# Design review: a minibinder for a bacterial PadR domain protein

The target is a bacterial protein containing the N-terminal domain of the PadR family of transcription regulators. Its binding site spans a helical face and the adjoining strands and loops, with a mixture of nonpolar and charged side chains.

Target sequence: MPGGPGLRQGRGGGHRKMFFLQSCLLVLLHREPGYGYSLMSGLQEFGFEAGQMDISILYRVLRDLEAAQLVSSAWDENSLGPKRRVYTITALGEAHLADWMQSLRQRRRQIETLETAYDTVTHSD

Starting binder, a helical miniprotein of 77 residues: QSMEELVLEFLKELFEEFIKSGITSGEDVFDLFFEVLENYFETHGMTEEEEDEFFDAMKDPDVQPLFQAIIELLMNQ

Backbone model:
């Protein structure tokens, strides 16, 4: 069972957290193109509270997704402020996201089974 | 030159670009970070592996407090 790994493995702890973060970013980009701050803000919907996400981690994850061709990017130079790197999900990214969602749904069902087993044994009040 | 020295050099460049930019919004600081970082990596010809080492060096106990202090300074203007 491929438990739903992300693009990066073997870097030590955090594989499950990174896979979830990658999935969240692809969902956000599936809705609309995004850039640094807009993506950081959008991650709050998934429980990444303001100040919890290191901006360097976001940069690294987006670079990994682009290297895997799951997203593409271009500089938007029309802004009066700093130029923005705008990310867009690719067709390959959409296909991978669908597969990742199936893996996450399966994981959710496994966790629900474990929770039910625990509740049956303990009679939690 | 150690990866930690490269990180410190990057942070200096980020601060200099911030001063030149006239940015007054914390949102723009995020975008400036991305722009300066990408340019830094390109200028130094960094591989993906070297970029990962750079990010790991940012979390080093000798560097992390300075990185956070600079980001907080830029965000609070």
């Amino acid at each position: 069972m491929p438990g739903g790994p992300g693009l990066r493995q073997g870097r030590g702890g955090g594989h499950r957290k990174m896979f979830f973060l990658q999935s969240c970013l692809l969902v956000l980009l599936h809705r609309e193109p995004g850039y640094g701050y807009s993506l950081m803000s959008g991650l709050q919907e998934f429980g990444f509270e303001a100040g919890q996400m290191d901006i360097s981690i976001l940069y690294r994850v987006l670079r990994d997704l682009e290297a895997a061709q799951l997203v593409s990017s271009a500089w938007d130079e029309n802004s009066l402020g700093p130029k923005r790197r705008v990310y867009t999900i690719t067709a390959l990214g959409e296909a991978h996201l669908a597969d990742w969602m199936q893996s996450l749904r399966q994981r959710r069902r496994q966790i629900e089974t474990l929770e039910t087993a625990y509740d049956t044994v303990t009679h939690s009040d | 030159q150690s990866m930690e020295e490269l990180v410190l050099e990057f942070l200096k460049e980020l601060f200099e670009e911030f001063i030149k930019s006239g940015i007054t919004s914390g949102e723009d600081v995020f975008d400036l970070f991305f722009e300066v970082l990408e340019n830094y990596f390109e200028t130094h010809g960094m591989t993906e592996e070297e970029e990962d080492e750079f990010f790991d060096a940012m979390k080093d106990p000798d560097v992390q407090p300075l990185f956070q202090a600079i980001i907080e300074l830029l965000m609070n203007q």

At the start, binder helix 2 lies across target Tyr37, Ile55 and Tyr59 and reaches target Trp75 and Pro82, while binder helix 3 faces target Arg60 and Arg63. Each step makes one or more replacements in the current lead, the best binder up to that point. All structures and binding effects are computed estimates, with no experiment to confirm them.

## The helical face around target Tyr59

In step 1, Glu38Lys is expected to leave binding about as it is. Binder Glu38 hydrogen-bonds to target Tyr59, rests on target Trp75 and forms a salt bridge with target Arg85. The lysine puts a positive charge beside that arginine but pairs with target Glu66, so the costs and benefits may cancel. The starting design remains the current lead.

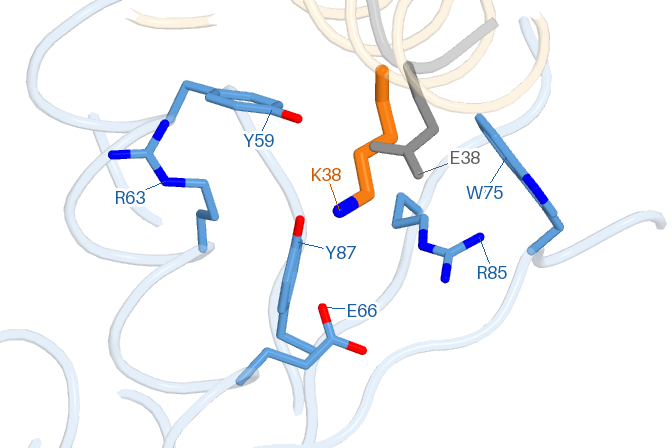
Glu38Lys, with the old side chain in gray, the new one in orange, and target residues including Tyr59, Glu66 and Arg85 in blue. The close-ups each come from a single predicted structure, whose polar contacts are dashed; the text follows the consensus of the predictions, so the two can differ.

After Phe30Arg/Phe55Thr in step 2, the binder is predicted to hold the target far more loosely than the current lead does. Binder Phe30 covers target Tyr37, Met40 and Ile55, and binder Phe55 covers target Ser56, Tyr59 and Arg60. The variant cannot be placed reliably, so its contacts are unknown. Exchanging both rings for polar groups probably sacrifices nonpolar packing, though neither replacement can be blamed separately.

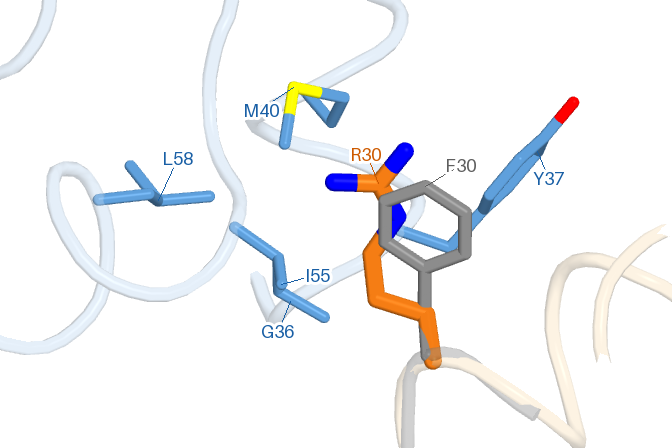
Phe30Arg laid onto the earlier design's pose, beside target Tyr37, Met40 and Ile55.

My read on step 3, Leu37Lys/Glu48Arg, is a large loss in predicted affinity. Binder Leu37 lies against target Tyr59, while binder Glu48 has no consistent partner. The model finds no convincing bound arrangement for the variant. One plausible cause is the added positive charge facing an arginine-rich site.

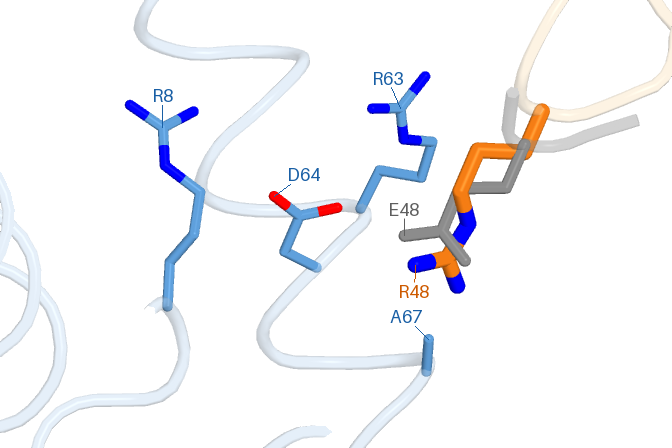
Glu48Arg with target Arg8, Arg63, Asp64 and Ala67.

In step 4, Leu37Ser is expected to improve binding. Serine keeps the contact with target Tyr59, while binder Phe30 gains target Gly36 and binder Phe34 gains target Tyr87. The smaller side chain may let helix 2 settle more closely, without the length or charge that lysine brings. Leu37Ser is carried forward.

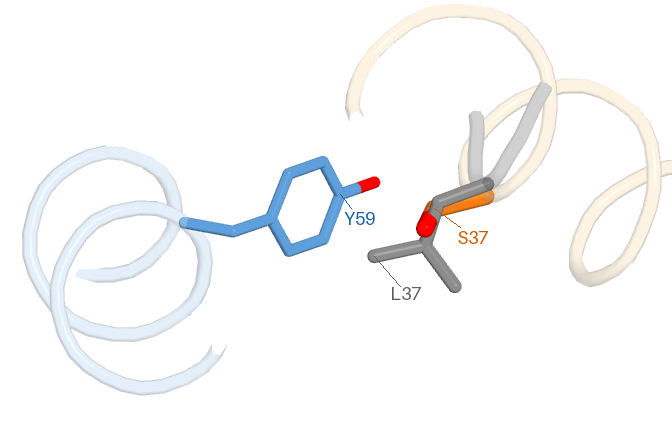
Leu37Ser beside target Tyr59.

## Binder helix 2 and its neighbors

After Leu32Phe/Glu35Ala in step 5, the modeled hold is looser than the current lead's. Binder Leu32 sits against target Pro82, which the phenylalanine only grazes. Alanine still meets target Trp75 but gives up the glutamate's contact with target Lys83, including a hydrogen bond to its backbone. Either replacement could loosen the attachment to this loop.

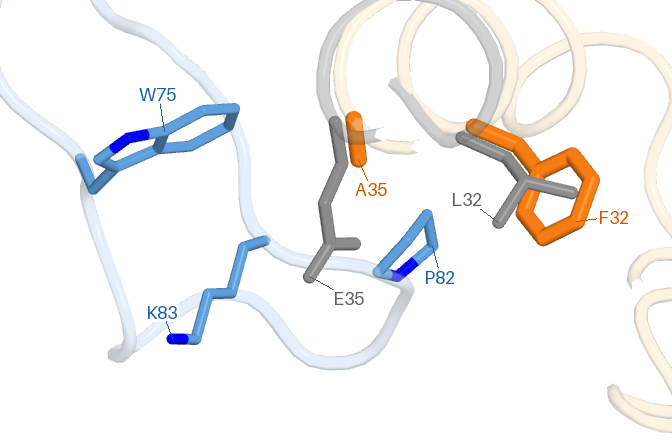
Leu32Phe/Glu35Ala with target Trp75, Pro82 and Lys83.

I read step 6, Gly26Pro/Lys59Glu, as a gain in predicted affinity. Proline reaches target Tyr37 where glycine has no steady contact, and neighboring binder Glu27 gains a hydrogen bond to target Tyr35 and a salt bridge to target Arg84. Binder Lys59 sits near the like charge of target Arg60 in the current lead, whereas the glutamate merely brushes target Ile57. Better packing and relief of repulsion may both contribute, and both replacements are kept.

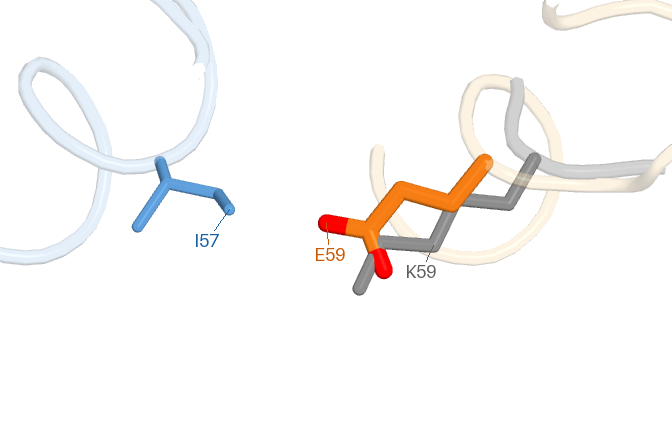
Lys59Glu beside target Ile57.

In step 7, Phe34Glu/Phe41Trp is expected to weaken binding greatly. Binder Phe34 fills a pocket lined by target Gly36, Leu58, Tyr59, Leu62, Arg85 and Tyr87. Glutamate hydrogen-bonds to the last of these but loses the glycine and both leucines. At binder position 41, tryptophan keeps target Tyr59 and adds target Arg63. The vacated pocket is a likely cost, though this step cannot separate the replacements.

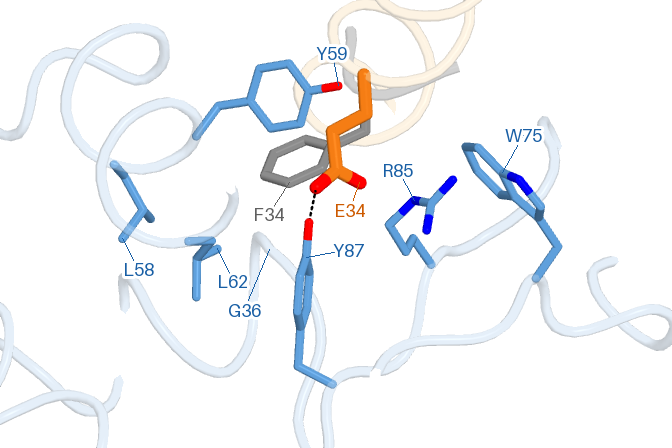
Phe34Glu among target Leu58, Tyr59, Leu62 and Tyr87.

With Phe34Glu alone in step 8, the binder is predicted to grip far more loosely than the current lead. The same pocket contacts disappear. Binder Phe30 now meets target Leu58, Tyr59 and Leu62, while binder Pro26 and Glu27 lose target Tyr37 and Tyr35, respectively. This suggests that helix 2 shifts toward the vacancy, and that a hydrogen bond cannot repay the loss of a buried ring.

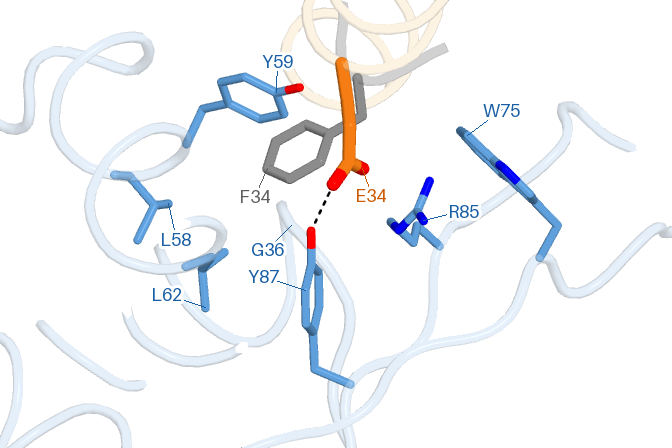
Phe34Glu with target Gly36, Leu58, Leu62 and Arg85.

My read on step 9, Phe30Leu/Glu35Asp, is a loss in computed affinity. Leucine touches the same target residues as the phenylalanine, though with less surface to offer. Aspartate forms a salt bridge with target Lys83 but lacks the longer glutamate's hydrogen bond to that residue's backbone. Both replacements are conservative, yet either may spoil a fit that depends on size and reach.

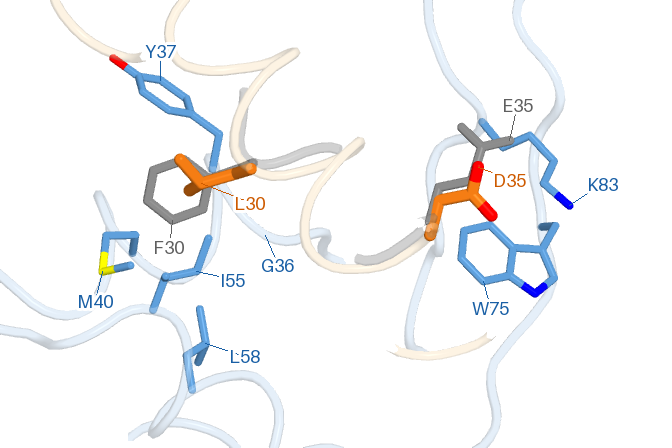
Phe30Leu/Glu35Asp with target Tyr37, Met40, Ile55, Trp75 and Lys83.

In step 10, Glu35Pro/Phe55Trp is expected to weaken binding severely. No dependable complex emerges, so any explanation rests on the old contacts. Proline cannot reproduce the hydrogen bond to target Lys83 and tends to distort the middle of a helix. Tryptophan may be too large for the space against target Ser56, Tyr59 and Arg60.

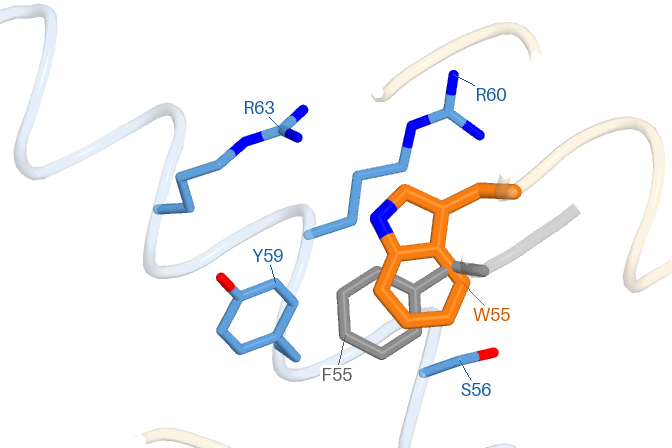
Phe55Trp with target Ser56, Tyr59, Arg60 and Arg63.

## The charged rim and the surface it borders

After Lys12Glu/Glu38Asp/Gln68Arg in step 11, the binder is predicted to hold on more tightly than the current lead. Binder Arg68 makes a salt bridge from helix 4 to target Asp54, where glutamine has no regular partner. Binder Asp38 retains target Trp75 and the salt bridge to target Arg85, but drops the hydrogen bond to target Tyr59. Binder position 12 stays out of the interface. The new charge pair is an attractive explanation, though it is not tested alone. All three replacements enter the current lead.

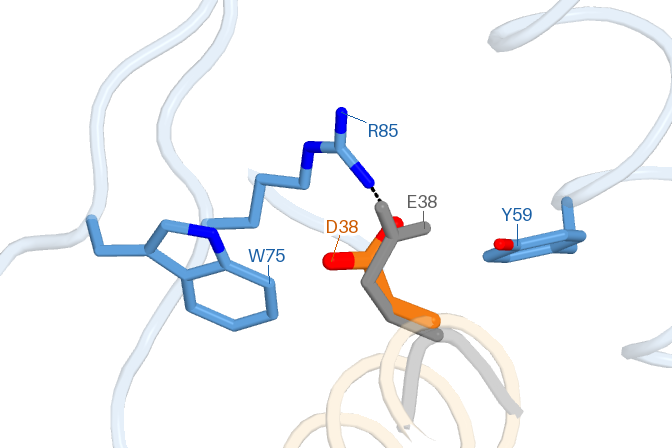
Glu38Asp with target Tyr59, Trp75 and Arg85.

I read step 12, Phe34Glu in this updated lead, as a large loss in predicted affinity. Glutamate again hydrogen-bonds to target Tyr87 while giving up the ring's contacts with target Gly36, Ile55, Leu58 and Leu62. The newly adopted replacements do not rescue it, probably because a carboxylate is costly to strip of water in such nonpolar surroundings.

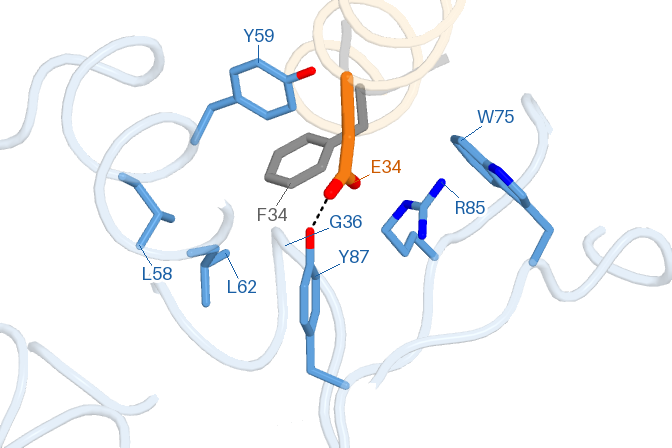
Phe34Glu beside target Leu58, Leu62, Arg85 and Tyr87.

In step 13, Phe30Met/Phe41Trp is expected to weaken binding sharply. Methionine keeps target Tyr37, Met40 and Ile55 but loses target Gly36. Tryptophan extends to target Arg63, which binder Glu51 no longer lies against, and binder Glu35 loses its hydrogen bond to target Lys83. Changing both aromatic residues may unsettle the helix between them.

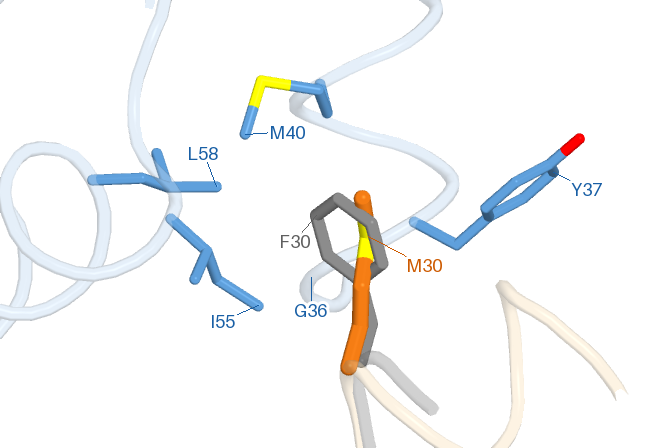
Phe30Met with target Gly36, Tyr37, Met40 and Ile55.

After Leu32Phe/Phe41Trp/Ile71Val in step 14, the modeled grip is far looser than the current lead's. Binder Phe32 still meets target Pro82, but binder Trp41 trades target Tyr59 for Arg63, and the shorter binder Val71 no longer reaches target Ile55. Binder Pro26 and Glu27 also lose contacts with target Tyr37 and Tyr35. The changes are too widespread to assign to one replacement.

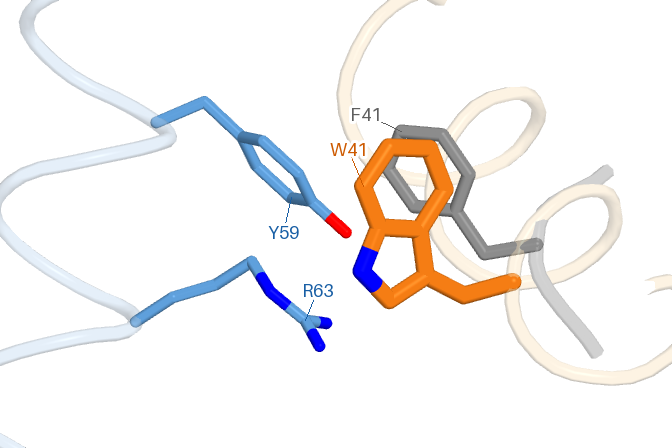
Phe41Trp with target Tyr59 and Arg63.

My read on step 15, Gln1Met/Phe34Glu/Glu35Ala, is a steep drop in computed affinity. Binder position 1 has no lasting contact before or after. Binder Glu34 pairs with target Arg85 but leaves the pocket's leucines, while binder Ala35 loses target Lys83 and only skims target Trp75. Even with a salt bridge, glutamate appears to be a poor substitute for the ring.

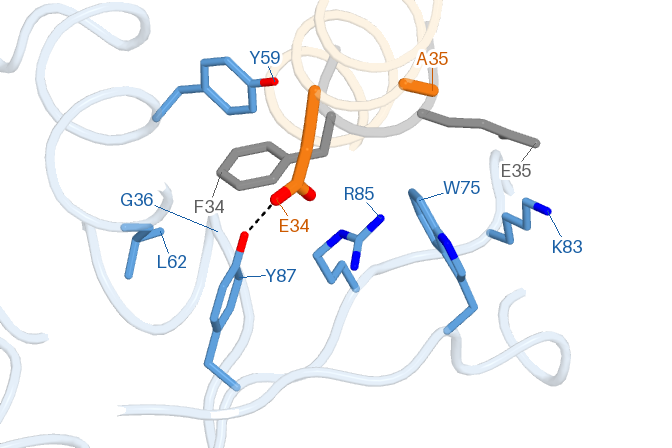
Phe34Glu/Glu35Ala with target Leu62, Trp75, Lys83 and Arg85.

## From target Arg63 to the Pro82 loop

In step 16, Phe41Trp alone is expected to weaken binding. Tryptophan keeps the packing against target Tyr59, adds a hydrogen bond to it and reaches target Arg63. Meanwhile, binder Glu51 and Asp52 stop resting against target Arg63 and Arg60, respectively. The larger ring may win its contacts at the expense of helix 3.

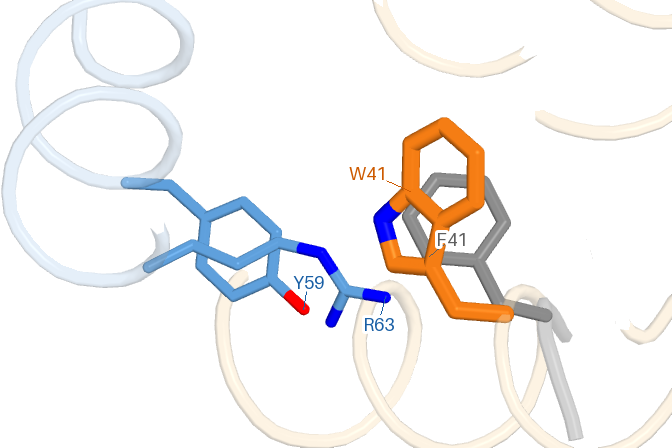
Phe41Trp beside target Tyr59 and Arg63.

With Phe30Met alone in step 17, the binder is predicted to hold less firmly than the current lead. Methionine again misses target Gly36, and binder Phe55 loses target Ser56. A flexible chain probably covers this patch less well than a flat ring. Phe30Met and Phe41Trp each carry a cost, which fits their larger combined loss in step 13.

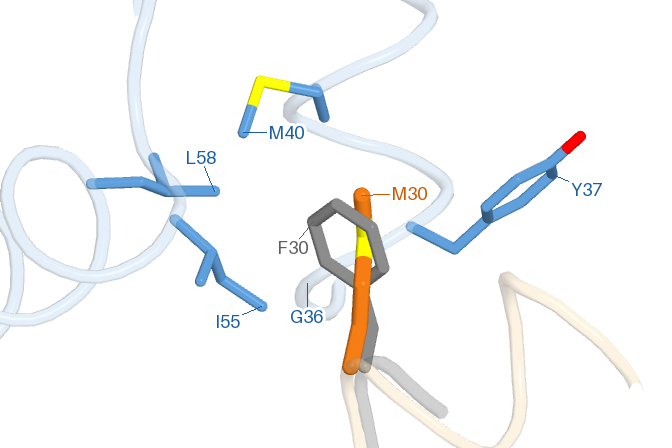
Phe30Met among target Gly36, Tyr37, Met40, Ile55 and Leu58.

I read step 18, Leu32Phe/Phe34Glu/Glu35Ala, as a major loss in predicted affinity. Binder positions 32 and 35 no longer engage target Pro82, Trp75 or Lys83. Binder Glu34 again exchanges nonpolar packing for polar bonds to target Arg85 and Tyr87. Since Phe34Glu alone gives a large loss, the share of the other replacements is unclear.

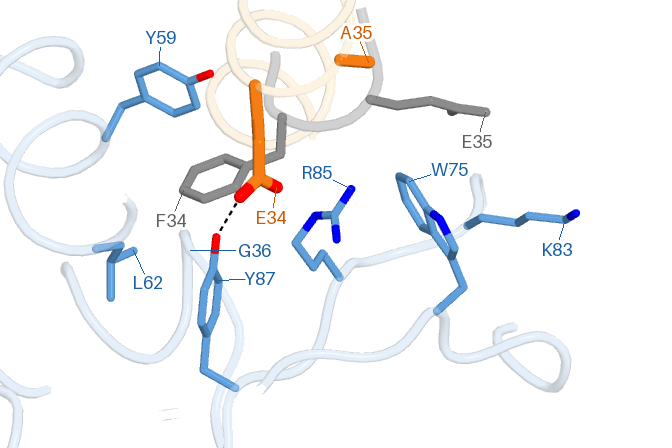
Phe34Glu/Glu35Ala with target Tyr59, Trp75, Lys83, Arg85 and Tyr87.

In step 19, Leu32Phe alone is expected to weaken binding greatly. Both side chains rest on target Pro82, so the local contact does not explain the result. Binder Pro26 loses target Tyr37, however, and binder Glu27 loses its packing against target Tyr35 and its salt bridge to target Arg84. The extra bulk may displace the start of helix 2.

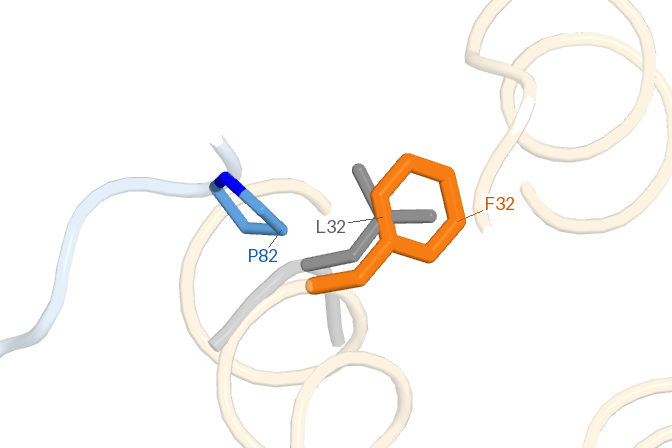
Leu32Phe beside target Pro82.

## What the target wants from a binder

The best design overall comes from step 11 and carries Lys12Glu/Gly26Pro/Leu37Ser/Glu38Asp/Lys59Glu/Gln68Arg. It is predicted to bind far better than the starting design, and its interface is modeled with confidence.

Final binder sequence: QSMEELVLEFLEELFEEFIKSGITSPEDVFDLFFEVSDNYFETHGMTEEEEDEFFDAMEDPDVQPLFRAIIELLMNQ

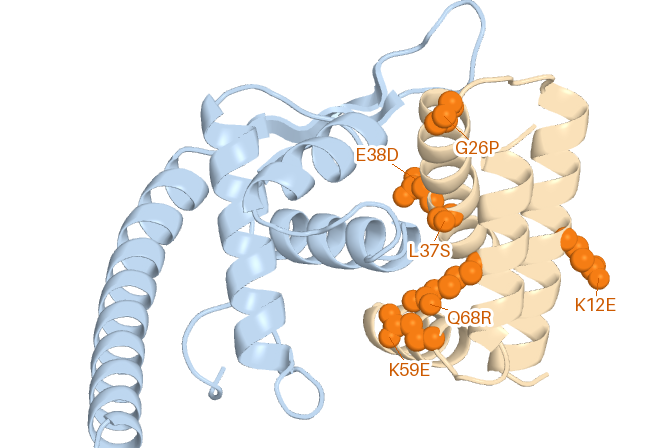
The final complex, with the target in pale blue, the binder in pale orange and the side chains that differ from the start as orange spheres.

The predictions favor a binder with a closely fitted aromatic center. Binder Phe34 belongs in the pocket around target Leu58, Tyr59 and Leu62, and binder Phe30 on target Gly36, Tyr37, Met40 and Ile55. Beside target Tyr59, binder position 41 does better with phenylalanine than tryptophan, and position 37 with a small serine than leucine. Binder Phe55 and Glu35, the latter bonded to the backbone of target Lys83, also look worth keeping, although they are only ever replaced in combination.

Around that center, the favored design matches the target's charges. Acidic binder residues 27, 31 and 38 meet target Arg84 and Arg85, those on helix 3 meet target Arg8, Arg60 and Arg63, and binder Arg68 meets target Asp54. Binder Pro26 adds packing against target Tyr37. The support for binder Pro26 and Arg68 comes from combined replacements, and the charge at position 38 seems negotiable, since lysine is tolerated there in the starting design.

The predictions argue most directly against glutamate at binder position 34, methionine at 30, and bulkier aromatics in place of Leu32 or Phe41. Less certainly, they discourage proline in the middle of helix 2 and added positive charge facing target Arg60 and Arg63. They favor new polar contacts that leave the central packing and the start of helix 2 in place.